Our target was RusA, an enzyme from Enterobacterales that cuts the four-way DNA junctions formed during recombination.

Here is the target's sequence: MKTYNLKLPWPPSNNTYWRHTKRSHYISEKGITYRQQISNIIQQQNLNISTQSRIKISITANPPDRRQRDLDNLPKAVFDSLTYANFWVDDGQIDDMRIRRGERVSGGYLDVQIWELET

And here is the starting design, an 80-residue minibinder: QYYYEYYNSEEYDDAVDELVGYAHDFALDHGLSEQEIERYLDLVRKEIRSMSPEEIFSSKDYPEEMRARFYALFERLLNQ

Folding the sequences together gives this model.
Amino acid sequence: MKTYNLKLPWPPSNNTYWRHTKRSHYISEKGITYRQQISNIIQQQNLNISTQSRIKISITANPPDRRQRDLDNLPKAVFDSLTYANFWVDDGQIDDMRIRRGERVSGGYLDVQIWELET
Amino acid sequence: QYYYEYYNSEEYDDAVDELVGYAHDFALDHGLSEQEIERYLDLVRKEIRSMSPEEIFSSKDYPEEMRARFYALFERLLNQ
């Protein structure tokens, strides 16, 4: 069982990561910037491996300020960016997900642990 | 430098997002697939980012008020 530990930048909010029209949605300029940030991190650690394993993921969210934020608004941007970075093939590989609130810290960040589960 | 501040501002990002949204709806109206739309929008973004505020304002591809946002933003930064 392989385990990965990532420190990721705080994502844009889901409403900022995606732009919406009455008919559909598309990735925003901030979303594109975040995708590139995650891709750079993944490539620097040689983690652009396109794993097909079943996944367990745990996220500790360390917010950048005192604003109230819903934890369930964070995973979509992170998962989209990890898919785009070719860490895994698709976030449908996730069988077990946990997200918890951590400590407030300037700039914010996510502590992410990922386990490749045995088939 | 005013161009650096301009291209890195949140208001620039918002204005680009608005033009991209217009292009997105245009592509939907013409029946493009999801994959075709994604490629089209990537080209639109590259084109917009290569243009000065004056070039965007002079373009006829987008509504005038959307184009005017870029020029107005640049003018505000020049006058700070």
């Amino acid at each position: 069982m392989k385990t990965y530990n990532l420190k990721l930048p705080w994502p844009p909010s889901n409403n900022t990561y995606w732009r919406h029209t009455k008919r559909s949605h598309y990735i925003s300029e901030k979303g594109i910037t975040y995708r590139q940030q995650i891709s750079n991190i993944i490539q620097q650690q040689n983690l652009n491996i396109s794993t097909q394993s079943r996944i367990k993921i745990s996220i500790t969210a360390n917010p950048p300020d005192r604003r109230q934020r819903d934890l369930d608004n964070l995973p979509k941007a992170v998962f989209d960016s990890l898919t785009y970075a070719n860490f895994w093939v698709d976030d449908g590989q996730i069988d077990d997900m946990r997200i918890r609130r951590g400590e407030r810290v300037s700039g914010g960040y996510l502590d992410v642990q990922i386990w490749e589960l045995e088939t | 430098q005013y161009y650096y501040e301009y291209y890195n501002s949140e208001e620039y990002d918002d204005a680009v997002d608005e033009l991209v949204g217009y292009a997105h709806d245009f592509a939907l109206d013409h029946g493009l697939s999801e994959q075709e739309i994604e490629r089209y929008l990537d080209l639109v973004r590259k084109e917009i980012r290569s243009m000065s505020p004056e070039e965007i304002f002079s373009s006829k591809d987008y509504p005038e008020e959307m184009r005017a946002r870029f020029y107005a933003l640049f003018e505000r930064l020049l006058n700070q």

The site ran from Arg19 to Ile32 of the target. Arg19, Tyr26 and Ile27 lay in strands, Thr21 through Ser24 and Ser28 in loops, and Glu29, Lys30 and Ile32 in a helix.

Everything I say about binding comes from computed structures and outcomes, with nothing measured. In each round, a script made substitutions in the best design so far, and they were carried forward only if the prediction improved.

## Round 1: D13S and S50E

Asp13, in the binder's first helix, rested against the target's like-charged Glu29, while Ser50, in the second helix, had no steady contact. With D13S and S50E, the binder was expected to bind less tightly. Ser13 only grazed Glu29, Glu50 made no lasting contact, and the binder's Glu10 stopped packing against the target's Lys30. Lost packing may have outweighed any relief from repulsion.

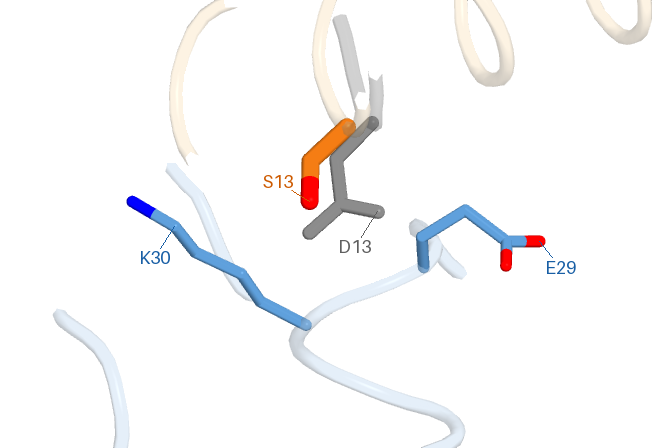
D13S beside the target's Glu29 and Lys30, with the old side chain gray, the new one orange and target residues blue. These views use one predicted model apiece and draw its polar contacts as dashes; only those that persist from model to model count as bonds in the text.

## Round 2: E10S and L28W

In the first helix, Glu10 formed a salt bridge with the target's Lys30, and Leu28 leaned on its Arg23. In the E10S and L28W variant, predicted recognition of the target was poorer than in the starting design. Ser10 hardly reached Lys30, and Trp28 lay against the target's Arg66 instead. Giving up either original contact could have been costly.

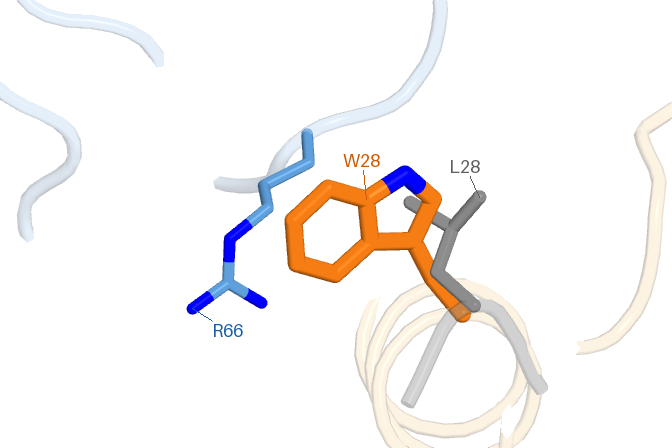
L28W and the target's Arg66, with the old binder superimposed on the new pose.

## Round 3: D17V and R45V

The binder's Asp17 paired with the target's Arg19 and hydrogen-bonded to the backbone of its Glu29. From the second helix, Arg45 paired with Glu29, bonded to the backbone of Ile27 and touched Ile32. In the model, D17V and R45V appeared to leave the binder far worse at binding. No reliable placement emerged, plausibly because valine can supply neither the charges nor the side-chain hydrogen bonds.

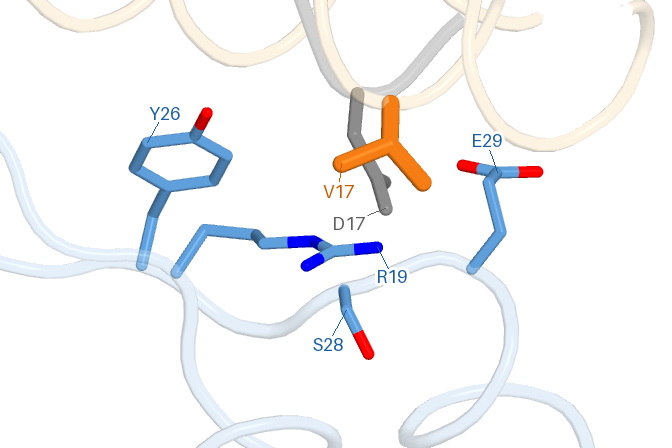
D17V overlaid on the earlier pose, with the target's Arg19, Tyr26, Ser28 and Glu29.

## Round 4: D25E and E34D

Asp25, in the first helix, hydrogen-bonded to the target's Thr21, while Glu34, in the second, had no regular partner on the target. With D25E and E34D, computed affinity rose, and both were kept. Glu25 held on to Thr21 and added a salt bridge to the target's Arg23, while Asp34 stayed out of the interface. Glutamate's extra methylene probably supplied the reach, although D25E was never tested alone.

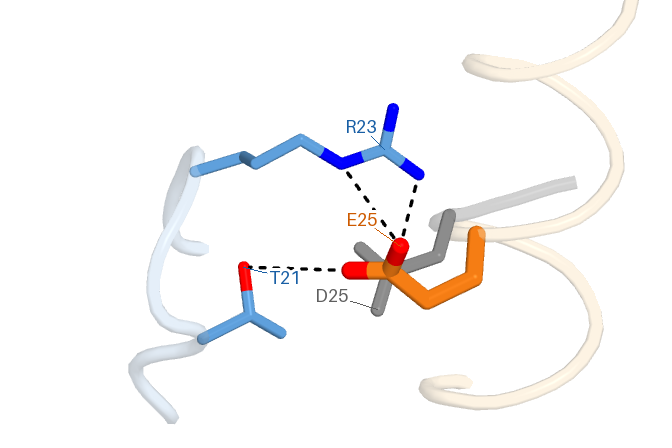
D25E with the target's Thr21 and Arg23.

## Round 5: E18T and H24V

Also in the first helix, Glu18 lacked a steady contact, and His24 lay against the target's Tyr26. The prediction for E18T and H24V was a binder likely tighter than the best design so far, so both were carried forward.

Val24 nestled against the target's Thr21 and Tyr26, and Thr18 brushed Tyr26. The salt bridge to the target's Lys30 passed from the binder's Glu10 to Asp13, the backbone of Gly21 bonded to Tyr26, and Glu25 gained packing against Thr21. A compact, nonpolar side chain may have helped the helix settle.

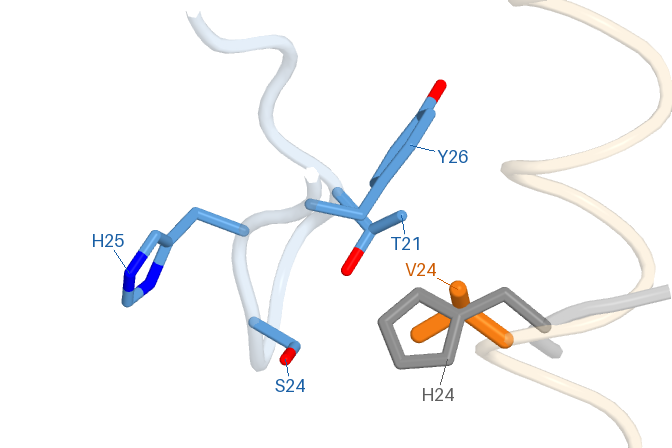
H24V among the target's Thr21, Ser24, His25 and Tyr26.

## Round 6: E10D and L43F

By now the binder's Glu10 scarcely touched the target's Lys30, and Leu43, in the second helix, had no stable contact. With E10D and L43F, the binder was expected to bind more tightly, and this became the best design so far. Asp10 formed a salt bridge with Lys30, suggesting that the shorter acid was better placed. Phe43 remained outside the interface, though I cannot exclude an indirect contribution.

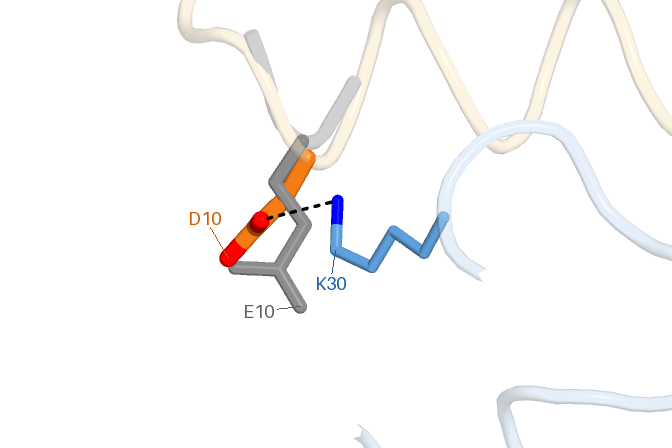
E10D with the target's Lys30.

## Round 7: D10E and D17L

The binder's Asp10 and Asp17 were paired with the target's Lys30 and Arg19, respectively. In the D10E and D17L variant, modelled recognition was far poorer than in the best design so far. The binder could not be placed with confidence. Since earlier designs had docked with Glu10, I suspect the leucine, which is similar to aspartate in shape but offers Arg19 no charge.

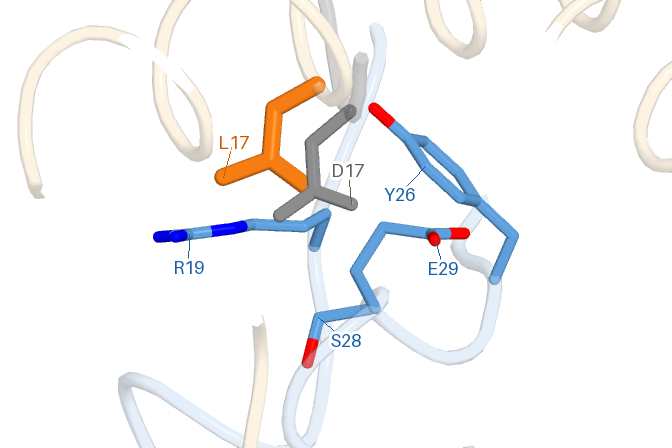
D17L overlaid on the earlier pose, near the target's Arg19, Tyr26, Ser28 and Glu29.

## Round 8: D17N and D29P

Just as the binder's Asp17 paired with the target's Arg19, Asp29, late in the first helix, paired with its Arg23. In the model, D17N and D29P appeared to make binding much worse. The pose was too uncertain to read contacts from. Asparagine keeps hydrogen-bonding ability but loses the charge, while proline removes a charge and can distort a helix, so either might have been responsible.

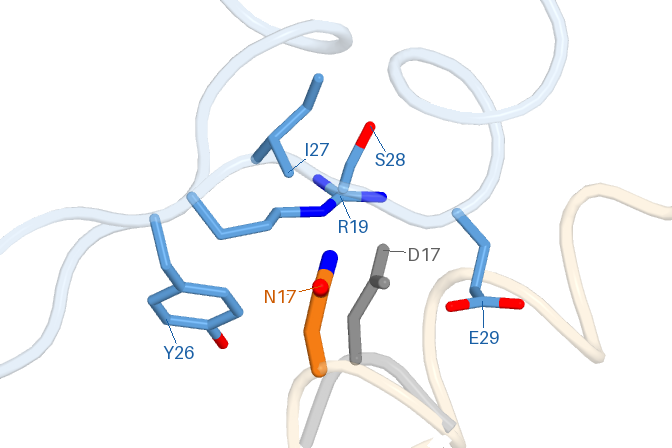
D17N superimposed on the earlier pose, with the target's Arg19 and Tyr26 through Glu29.

## Round 9: V20Y and R49Y

Val20, in the first helix, sat against the target's Tyr26, and Arg49, in the second, formed a salt bridge with its Glu29. With V20Y and R49Y, predicted affinity fell sharply. No dependable complex emerged. One tyrosine may have crowded Tyr26, and the other could not replace arginine's positive charge.

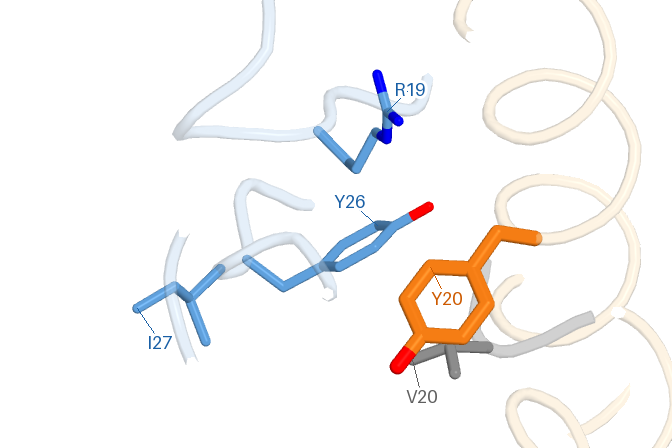
V20Y with the target's Arg19, Tyr26 and Ile27.

## Round 10: D29P and L41F

The binder's Asp29 paired with the target's Arg23, while Leu41, in the second helix, just grazed its Tyr26. For D29P and L41F, the computed outcome was a binder likely much looser than the best design so far. Its position was unresolved. Proline again seemed a plausible cause, this time with Asp17 intact, but the larger phenylalanine could also have interfered.

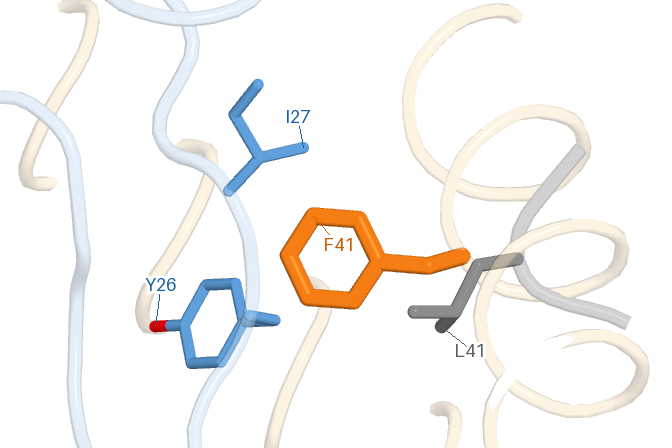
L41F overlaid on the earlier pose, beside the target's Tyr26 and Ile27.

## Round 11: D13M and E25N

The binder's Asp13 touched the target's Glu29 and paired with Lys30, while Glu25 engaged the target's Thr21 and Arg23. With D13M and E25N, the binder was expected to bind less tightly. Met13 lay against Glu29 and Lys30 without a salt bridge, Asn25 kept only a hydrogen bond from its backbone to Arg23, and the binder's Val24 lost its packing against Thr21. Neutral side chains apparently served these basic partners less well.

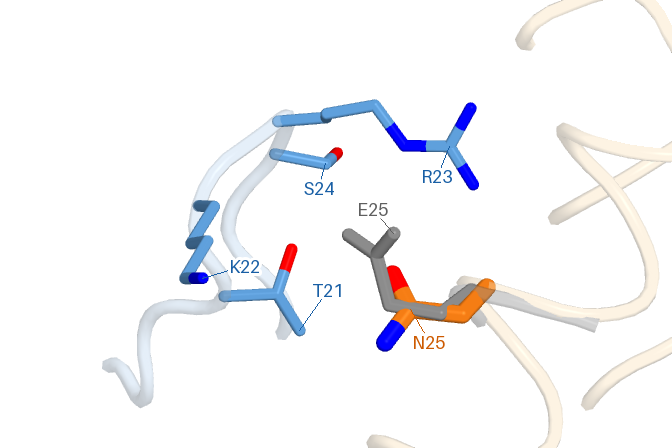
E25N with the target's Thr21, Lys22, Arg23 and Ser24.

## Round 12: V16N and D29Q

In the first helix, Val16 rested on the target's Glu29, and Asp29 paired with its Arg23. In the V16N and D29Q variant, predicted recognition was far poorer. There was no trustworthy pose to inspect. Glutamine suits helices, so the lost charge, the loss of valine's nonpolar surface, or both may have mattered.

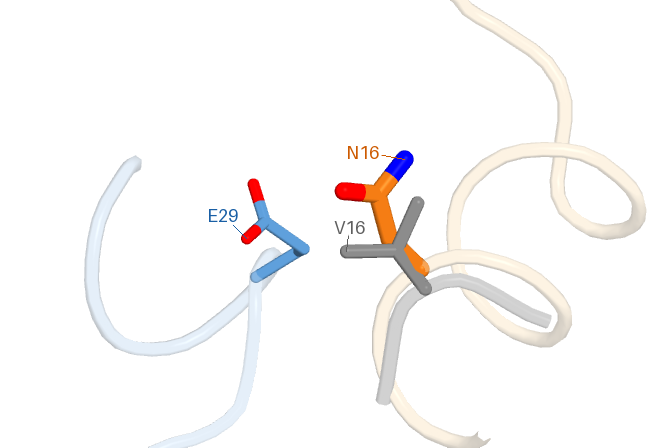
V16N beside the target's Glu29.

## Round 13: D13K and V24Y

The binder's Asp13 bridged to the target's Lys30, and Val24 touched its Thr21 and Tyr26. In the model, D13K and V24Y appeared to leave the binder far worse at binding. Yet Tyr24 kept both neighbours and added a hydrogen bond to the target's Ser24. Lys13 lay against Glu29 and Lys30 with no salt bridge, and the binder's Glu25 lost its bond to the backbone of Arg23. Charge reversal or added bulk may have cost more than the new contacts returned.

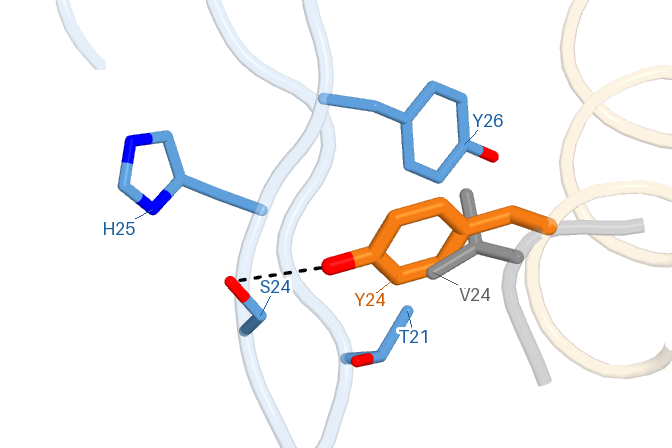
V24Y among the target's Thr21, Ser24, His25 and Tyr26.

## Round 14: V16Y and V24Y

The binder's Val16 met the target's Glu29, and Val24 met its Thr21 and Tyr26. With V16Y and V24Y, computed affinity dropped steeply. The model found no convincing arrangement, perhaps because large rings on this face held the helix away from the target.

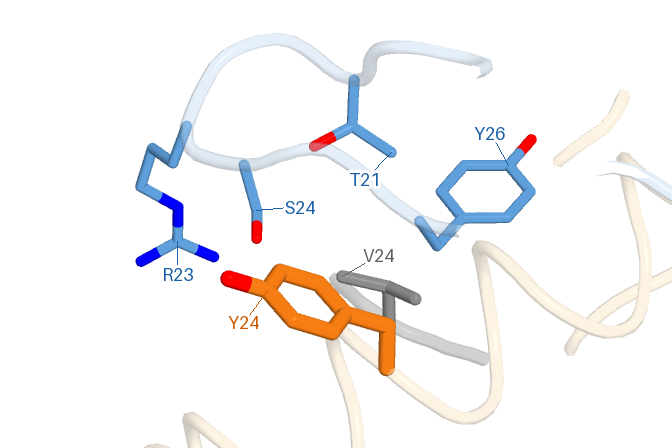
V24Y overlaid on the earlier pose, with the target's Thr21, Arg23, Ser24 and Tyr26.

## Round 15: D29Q and R45Y

The binder's Asp29 paired with the target's Arg23, while Arg45 engaged its Ile27, Glu29 and Ile32. The prediction for D29Q and R45Y was a binder likely far looser than the best design so far. Its placement was uncertain. Each substitution removed a charge complementary to the target, and either loss could explain the result.

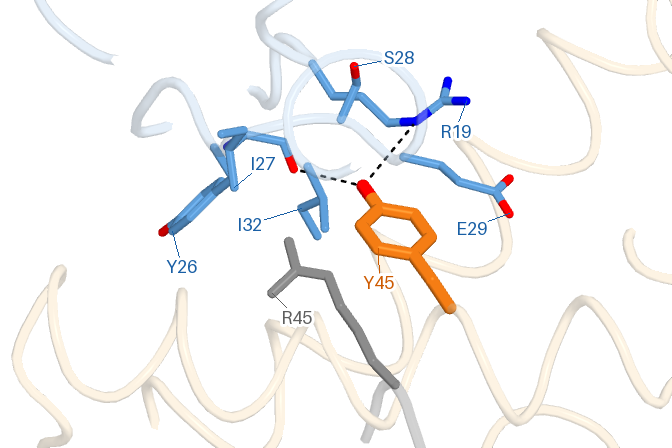
R45Y with the target's Arg19, Tyr26 through Glu29, and Ile32.

## Round 16: V20L and D29W

The binder's Val20 lay against the target's Tyr26, and Asp29 still bridged to its Arg23. With V20L and D29W, the binder was expected to bind much less tightly. Leu20 kept the Tyr26 contact, and the binder's Leu41 now packed there too. Trp29, however, had no steady contact, and Arg23 lost both its backbone-mediated bonds with the binder's Glu25 and its packing against Leu28. That pointed to a weakened hold on the target's loop.

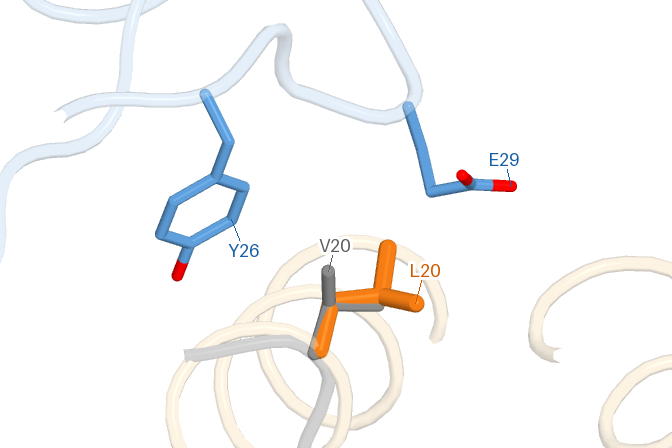
V20L with the target's Tyr26 and Glu29.

## Round 17: S9N and L41G

Ser9, in the first helix, only brushed the target's Lys30, as Leu41 did its Tyr26. In the S9N and L41G variant, modelled recognition was poorer than in the best design so far. Neither new residue made a lasting contact. Such faint losses explain little, though glycine may have destabilized the second helix.

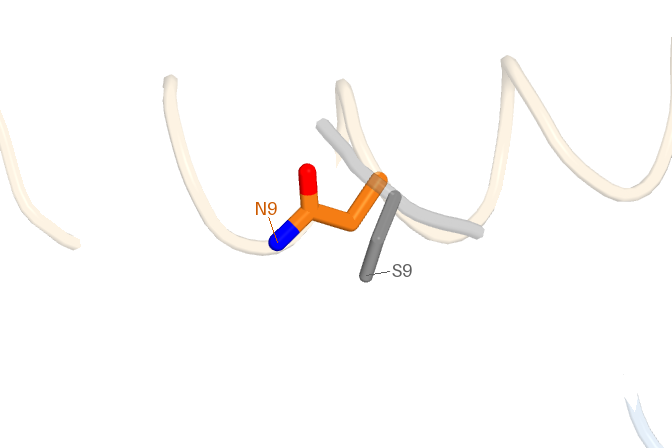
S9N, with no target residue near enough to be drawn.

## What the predictions favored

The best design overall came from round 6 and carried E10D, E18T, H24V, D25E, E34D and L43F. It was predicted to bind far better than the starting design, with a confidently modelled interface.

Here is its sequence: QYYYEYYNSDEYDDAVDTLVGYAVEFALDHGLSDQEIERYLDFVRKEIRSMSPEEIFSSKDYPEEMRARFYALFERLLNQ

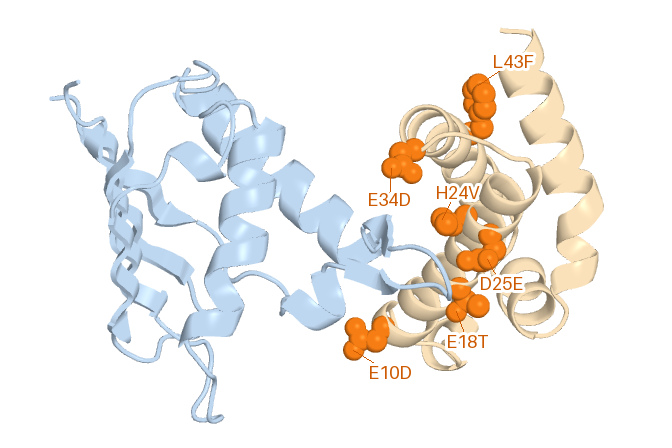
The final complex, with the target pale blue, the binder pale orange and side chains that differ from the start as orange spheres.

So what did this target want? The predictions favored an acidic first helix matched to the target's basic residues: Asp10 and Asp13 for Lys30, Asp14 and Asp17 for Arg19, and Glu25 and Asp29 for Arg23. Length seemed to matter too, with the shorter acid at position 10 and the longer at 25.

Between those charges, they favored compact residues: Val16 against the target's Glu29, and Val20, Gly21 and Val24 around its Tyr26. Further along, the binder's Leu28 supported Arg23. From the second helix, Arg45 and Arg49 supplied positive charge for the target's Glu29.

Because substitutions came in pairs, the role of each position remains an inference. Still, every variant that replaced the binder's Asp17, Asp29, Arg45 or Arg49 was predicted to bind far worse. The predictions favored keeping those charges, and avoiding tyrosine in place of the interface valines, lysine at position 13, and new prolines or glycines in the helices.